Client: Which surface does this minibinder cover on its target, the fungal 60S ribosomal protein L14?

Target: MAKSTFKRFAEAGRVVVINYGPDANKIAVIVDIIDHNRALIDGPTTGVPRQELSFRRMVLTGLKVKNLPRNSKTGHLKKLMEEQKTEEVWQQTAWSKKIVQRETRANLTDFERFQVAHHQLVRSRQIRNNAAKLLKAQKASA

Starting binder: SRQALLDMVDLMIDDGLQIIMYAQNRYWDDITEEIFERLVEGENQINTVSLLLEQGADPVVLIRMLIPTYDALFEAVEELQERRRARQ

Predicted starting complex, target first:
């Protein structure tokens, strides 16, 4: 169920995060809609080359580059992004900060990443259930 | 006991942050902004509980706050798992 009344439309100017591939975690901007499955994106401030990309390989953000004409060239887009400080606004979001945090952590704790996969979730569910039992026992004793 | 309740709060704080870290590391390529905001909200709730624990809040109240936080985190992880299967 959606938690916000605002919708993020796939439209010219919409800032997206690339899900995976060589440019994963970088932002780019939709410059045109190609069809119901693909958009033309361009990320001049992050080194993402102008390319067609499936909507399945991107995530729409709440950010938009204002006044971007459809099919704008890379240079015009870069100028608008610099004028609107799009990269700086992105860097203030919780999402971008968590990307940096995650990348820093991955460099320091590869061992922990490998150890916590499936076992972690089983343990966590047990902890949650034991906490609920402890609350119930505490009320019955009091 | 009161000590058992306090020990459970400490355990849930540590484990809850590990769930969030696990979700971000294991399923990074599947995270949407909406799912990520849910993980951030869970982290904020856990950090709030940690602060309240330092201030001497009742551990029964703290555990009651953490249980729905855990349930929301499990839902987010389930959605990440579903997105991974659909992508493959």
């Amino acid at each position: 169920m959606a938690k916000s009344t605002f919708k993020r439309f796939a439209e010219a100017g919409r800032v997206v995060v690339i899900n995976y591939g060589p440019d994963a975690n970088k932002i780019a901007v939709i410059v045109d809609i190609i069809d119901h499955n693909r958009a033309l994106i361009d990320g001049p401030t992050t080194g993402v080359p102008r390319q067609e990309l499936s909507f399945r390989r991107m995530v729409l953000t709440g950010l938009k580059v204002k006044n971007l004409p459809r099919n704008s060239k890379t240079g015009h887009l870069k100028k608008l992004m610099e004028e609107q400080k799009t990269e700086e606004v992105w860097q203030q979001t919780a999402w971008s900060k968590k990307i940096v945090q995650r990348e820093t952590r991955a460099n320091l704790t590869d061992f922990e990443r490998f150890q916590v996969a499936h076992h972690q979730l089983v343990r966590s569910r047990q902890i949650r259930n034991n906490a609920a039992k402890l609350l119930k026992a505490q009320k019955a004793s009091a | 006991s009161r000590q058992a309740l306090l020990d459970m709060v400490d355990l849930m704080i540590d484990d809850g942050l590990q769930i969030i870290m696990y979700a971000q590391n294991r399923y990074w390529d599947d995270i949407t902004e909406e799912i990520f905001e849910r993980l951030v909200e869970g982290e904020n709730q856990i950090n709030t509980v940690s602060l309240l624990l330092e201030q001497g809040a009742d551990p029964v109240v703290l555990i009651r706050m953490l249980i729905p936080t855990y349930d929301a985190l499990f839902e987010a992880v389930e959605e990440l798992q579903e997105r991974r299967r659909a992508r493959q």

Consultant: Mainly a helical stretch from target Ala117 to Gln138, which mixes nonpolar side chains with arginines and lies against the binder's first and third helices. The second helix reaches target Trp95 and Lys98. Every complex here is a computed model, and the binding outcomes are predicted from those models, not measured.

Client: If binder tryptophan 28 to phenylalanine, isoleucine 63 to phenylalanine and aspartate 71 to glutamate were the only differences from the start, would binding stay the same?

Consultant: No, predicted binding falls sharply, so the start remains our reference. There, Trp28 rests against target Ile99 and Arg102, Ile63 meets target Ala131 and Leu135, and Asp71 pairs with target Arg128. The variant cannot be placed reliably. Each mutation keeps its chemical class, so size or shape may be the trouble.

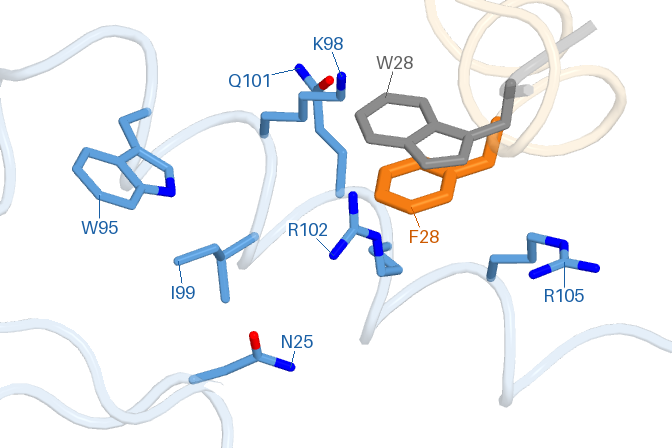
Tryptophan 28 to phenylalanine near target Ile99 and Arg102, with the old side chain gray, the new one orange and target residues blue. Only one of the repeated predictions is pictured each time, with dashes for its possible hydrogen bonds; the description keeps to bonds found in a majority of the models.

Client: Assume glutamate 33 to alanine, isoleucine 63 to serine and isoleucine 67 to leucine are introduced. Is binding predicted to drop?

Consultant: No, it is predicted to rise greatly, and this becomes the reference. Glu33 in the second helix touches target Thr61, Trp95 and the Gly62 backbone, whereas alanine only grazes target Phe9. In the third helix, Ser63 keeps target Leu135 but loses Ala131, and Leu67 adds target Arg128 to Ala132. The binder shifts, bringing its Asp10, Ile13 and Asp14 against target Lys98. That repositioning may explain the gain, though no single mutation can be credited.

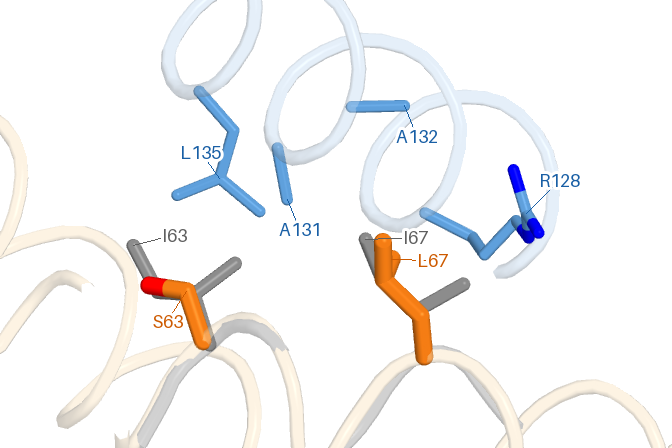
Isoleucine 67 to leucine and isoleucine 63 to serine by target Arg128, Ala132 and Leu135, with the old binder overlaid on the new pose.

Client: Do aspartate 10 to serine, asparagine 47 to glutamine and phenylalanine 74 to tyrosine favour or disfavour binding?

Consultant: They strongly disfavour predicted binding, and no dependable arrangement emerges. Serine cannot keep Asp10's salt bridge to target Lys98. Glutamine may overshoot Asn47's hydrogen bond to the target Ala94 backbone, and tyrosine adds a hydroxyl where Phe74 nestles among target Ser124, Arg125 and Arg128.

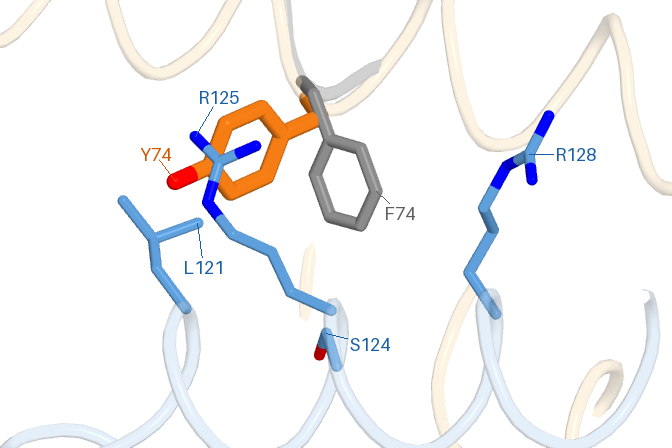
Phenylalanine 74 to tyrosine, overlaid on the reference pose beside target Ser124, Arg125 and Arg128.

Client: Is binding lower or higher after methionine 8 to glutamate, asparagine 25 to aspartate and phenylalanine 36 to methionine?

Consultant: Much lower in the prediction, with the binder's placement uncertain. Glutamate puts a charge where Met8 covers target Asn130, Ala131 and Leu134. Asn25 hydrogen-bonds to target Asn19 and the Met58 backbone, and aspartate lacks its donor group. Methionine removes the ring that Phe36 sets against target Phe9, Arg14 and Leu60.

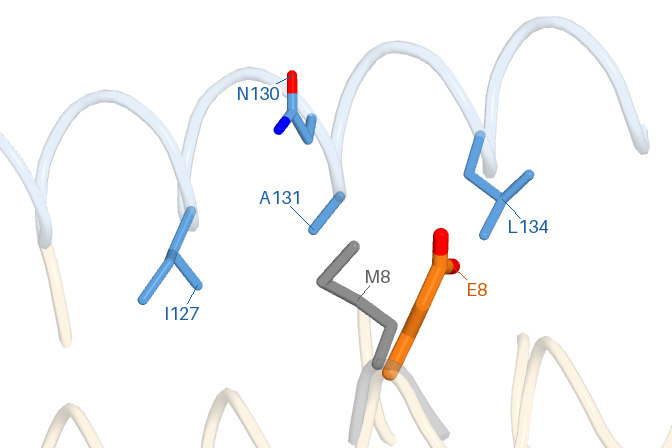
Methionine 8 to glutamate, overlaid on the reference pose near target Asn130, Ala131 and Leu134.

Client: I'm thinking about alanine 4 to isoleucine, isoleucine 13 to aspartate and phenylalanine 36 to isoleucine. Worth it?

Consultant: Probably not; predicted binding drops steeply, with no settled fit. Ala4 only skims target Leu134. Ile13 leans on target Lys98, where aspartate offers a complementary charge but less nonpolar surface, and the binder again loses its ring beside target Phe9.

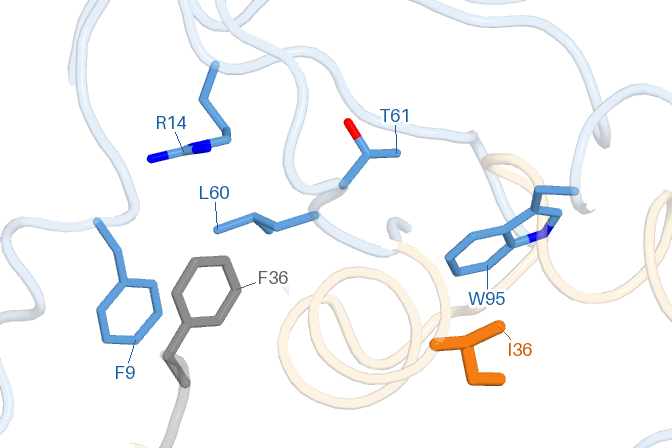
Phenylalanine 36 to isoleucine, overlaid on the reference pose among target Phe9, Arg14 and Leu60.

Client: With only aspartate 29 to histidine, alanine 33 to glutamate and phenylalanine 74 to glutamine, would binding match the reference?

Consultant: No, it is expected to be far weaker, and the model finds no convincing placement. Histidine gives up Asp29's salt bridge to target Arg56, and glutamine replaces the ring lying along target Arg125 and Arg128. Restored Glu33 may also suit the shifted binder poorly.

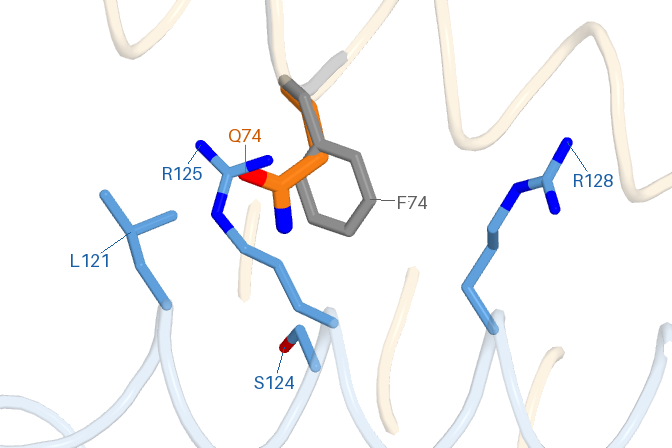
Phenylalanine 74 to glutamine, overlaid on the reference pose beside target Arg125 and Arg128.

Client: Suppose this round brings asparagine 25 to glutamine and leucine 67 to isoleucine. Does predicted binding drop?

Consultant: No, predicted binding rises, and both mutations enter the reference. Gln25, late in the first helix, trades hydrogen bonds to target Asn19 and Met58 for contact with target Val116. Nearby, binder Met21 gains target Phe114, and binder Tyr22 gains target Val116. Ile67, the original residue, keeps target Ala132 but loses Arg128. The added nonpolar contact plausibly outweighs the losses, although neither mutation is tested alone.

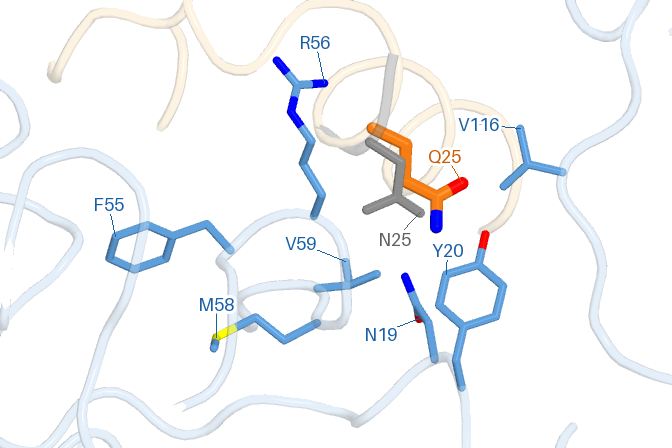
Asparagine 25 to glutamine near target Asn19, Met58 and Val116.

Client: Tell me whether isoleucine 19 to proline with glutamate 43 to glutamine helps or hinders binding.

Consultant: The pair greatly hinders predicted binding, leaving the complex unresolved. Ile19 touches target Ser124 from within the first helix, which proline probably distorts because it lacks a backbone hydrogen-bond donor. Glu43 meets target Trp95 and hydrogen-bonds to the target Gly62 backbone, which glutamine could in principle still do.

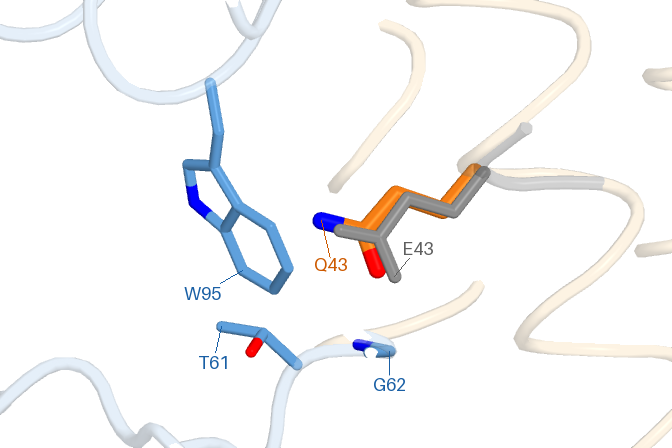
Glutamate 43 to glutamine, overlaid on the reference pose by target Gly62 and Trp95.

Client: Does binding go down or up after tyrosine 22 to aspartate, glutamine 24 to tryptophan and arginine 64 to alanine?

Consultant: Far down, as modelled. Asp22 forms a salt bridge with target Arg102 but abandons tyrosine's contacts with target Val116, Gln120 and Leu121. Trp24 retains target Val59 while losing the hydrogen bond to the target Leu60 backbone, and Ala64 scarcely reaches target Leu135. Binder Asp10 and Ile13 also release target Lys98. One new charge pair apparently cannot repay all that.

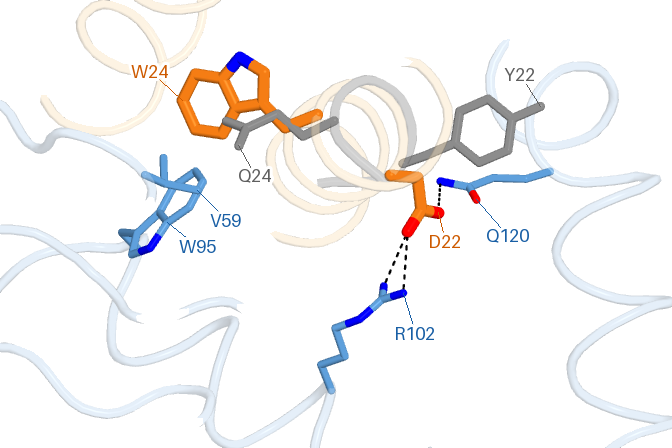
Tyrosine 22 to aspartate and glutamine 24 to tryptophan near target Val59, Arg102 and Gln120, with the old binder overlaid on the new pose.

Client: How about isoleucine 31 to leucine and serine 63 to isoleucine? Are they worth making?

Consultant: Not for binding; little change is expected, and the reference stands. In the loop, Leu31 keeps target Phe9 but loses a backbone hydrogen bond to target Lys7. Ile63 regains target Ala131, while binder Gln24, Gln25 and Arg64 lose packing against target Val59, Val116 and Leu135, respectively. Gains and losses may cancel, and Ser63 looks inessential to the earlier improvement.

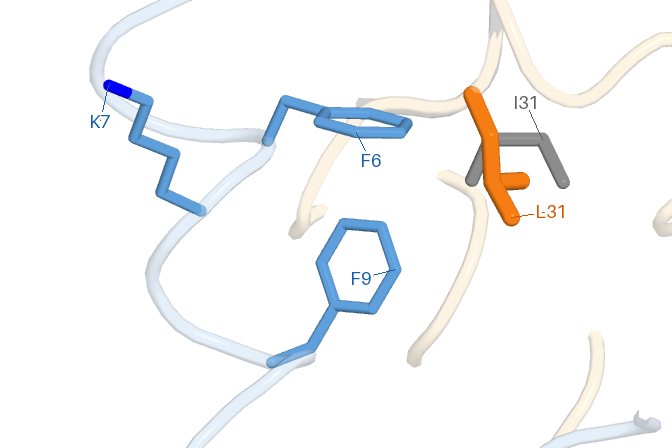
Isoleucine 31 to leucine beside target Phe6, Lys7 and Phe9.

Client: If aspartate 29 to tyrosine and tyrosine 70 to asparagine were the only mutations, would binding hold steady?

Consultant: No, computed binding decreases heavily, with no trustworthy geometry. The salt bridge to target Arg56 is again forfeited, and asparagine is probably too small to replace Tyr70's ring against target Ser124 and Arg128.

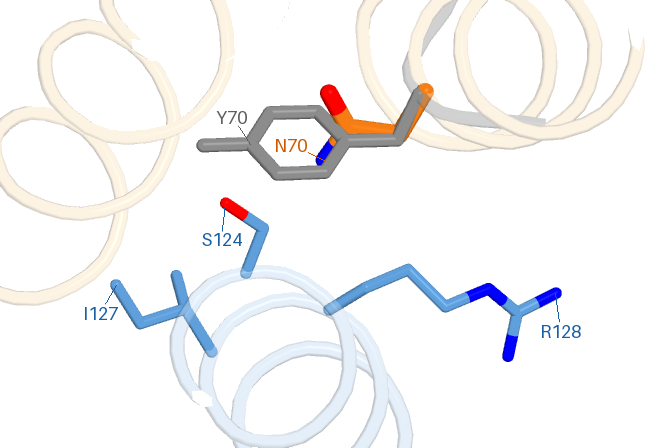
Tyrosine 70 to asparagine, overlaid on the reference pose near target Ser124 and Arg128.

Client: Assume leucine 11 to arginine and methionine 21 to arginine. Should I expect a drop?

Consultant: Yes, a large one is predicted, and the binder finds no clear seat. Leu11 covers target Ile127, while Met21 touches target Val59 and Phe114. Both arginines would bring charge to nonpolar patches on an already basic protein, which is probably costly.

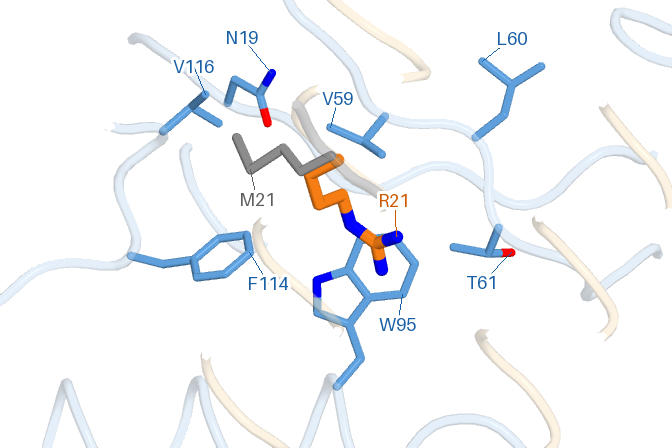
Methionine 21 to arginine, overlaid on the reference pose by target Val59 and Phe114.

Client: Would aspartate 29 to asparagine, threonine 32 to arginine and glutamate 43 to proline work for or against binding?

Consultant: Strongly against, according to the prediction, which leaves the orientation in doubt. Asparagine removes the charge facing target Arg56, and arginine adds bulk where loop residue Thr32 just brushes target Phe9. Proline removes the side chain bonded to target Gly62 and may kink the second helix.

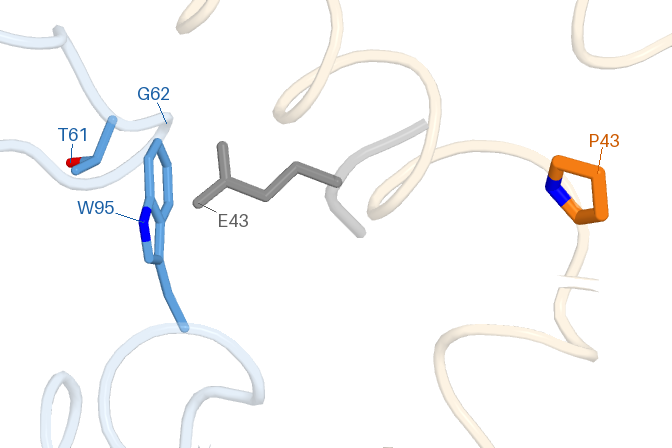
Glutamate 43 to proline, overlaid on the reference pose near target Gly62 and Trp95.

Client: Is binding lower or higher with tryptophan 28 to aspartate, phenylalanine 36 to valine and asparagine 47 to serine?

Consultant: Predicted binding is much lower. In the reference, Trp28 spans target Lys7, Phe9, Phe55 and Leu60; aspartate instead pairs with target Arg56. Val36 touches target Phe6 and Phe9 but loses Arg14 and Leu60, while Ser47 preserves the bond to target Ala94. Contacts with target Phe114 and Val116 are lost too. Removing two large rings likely leaves the hydrophobic patch underfilled.

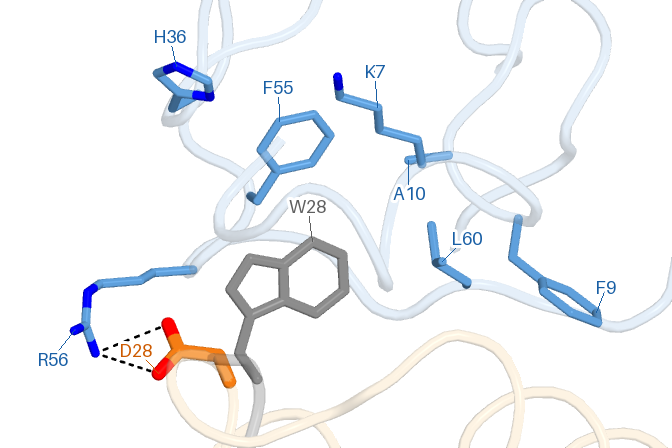
Tryptophan 28 to aspartate among target Phe9, Phe55, Arg56 and Leu60.

Client: I'm considering tyrosine 22 to arginine and glutamine 24 to methionine. Worthwhile?

Consultant: Probably not; a steep fall is predicted, without a credible docking position. Arginine brings charge to Tyr22's place beside target Val116 and Leu121, and methionine cannot reproduce Gln24's hydrogen bond to the target Leu60 backbone.

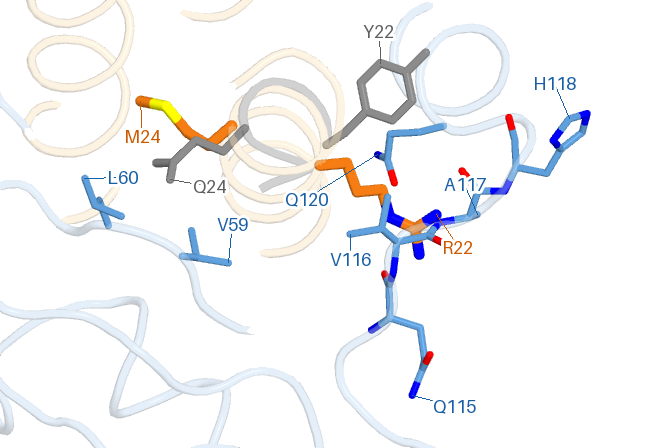
Tyrosine 22 to arginine and glutamine 24 to methionine, overlaid on the reference pose near target Leu60 and Val116.

Client: Would binding be unchanged by glutamine 25 to tryptophan, alanine 33 to phenylalanine and valine 40 to asparagine?

Consultant: No, it is predicted to weaken greatly, and the new contacts are uncertain. Gln25 meets target Val116, and Ala33 lightly touches target Arg8 and Phe9, so large rings may crowd both sites. Asparagine makes Val40's spot against target Gly62 polar.

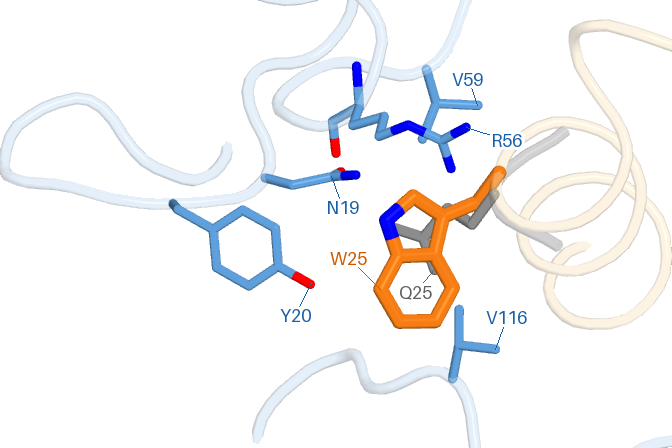
Glutamine 25 to tryptophan, overlaid on the reference pose by target Asn19 and Val116.

Client: Suppose we introduce leucine 5 to glutamine, aspartate 30 to tyrosine and phenylalanine 36 to arginine. Is a drop predicted?

Consultant: Yes, a large one. Gln5 hydrogen-bonds to target Gln138 but gives up target Leu134 and Leu135. Asp30 hardly meets target Lys7, and tyrosine finds no lasting partner. Arg36 keeps target Phe9 but loses Leu60 and Arg14, perhaps repelled by the latter. Binder Trp28 also leaves target Lys7 and Phe9, suggesting that the binder's two rings support each other.

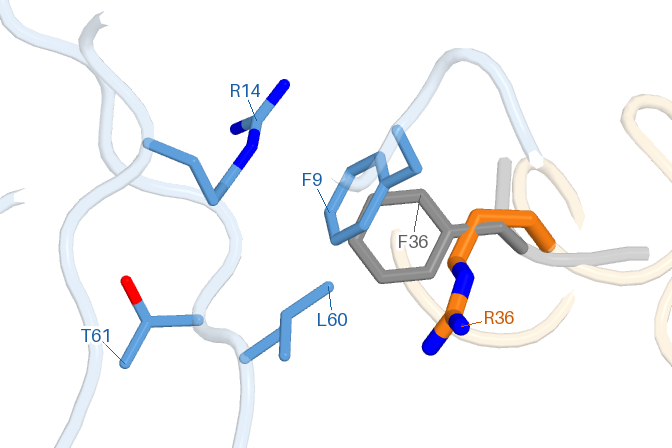
Phenylalanine 36 to arginine beside target Phe9, Arg14 and Leu60.

Client: Which design comes out best overall?

Consultant: The reference from round seven, predicted to bind far better than the start, with a confidently modelled interface. It carries asparagine 25 to glutamine, glutamate 33 to alanine and isoleucine 63 to serine.

Its sequence: SRQALLDMVDLMIDDGLQIIMYAQQRYWDDITAEIFERLVEGENQINTVSLLLEQGADPVVLSRMLIPTYDALFEAVEELQERRRARQ

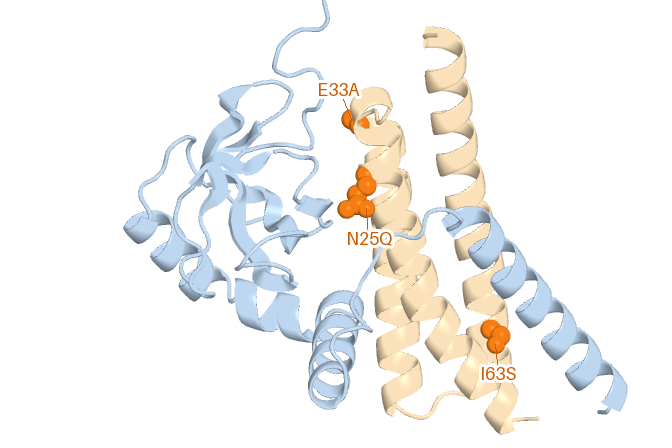
The whole final complex, with the target pale blue, the binder pale orange and side chains that differ from the start as orange spheres.

Client: So what does this target want from a binder?

Consultant: The predictions favour nonpolar cover along the target helix from binder Leu5, Met8 and Leu11, with the rings of binder Tyr70 and Phe74 against target Arg128. They favour large aromatics at binder positions 28 and 36 around target Phe9 and Leu60, and binder Met21, Tyr22 and Gln25 over target Phe114 and Val116. Binder Asp10, Asp29 and Asp71 complement target Lys98, Arg56 and Arg128, while binder Gln24, Glu43 and Asn47 hydrogen-bond to the target backbone.

Because the mutations come in groups, individual preferences are inferences. Still, the predictions favour keeping binder position 33 small, and avoiding helical prolines, charges on nonpolar patches, and trades of broad aromatic contact for a single salt bridge.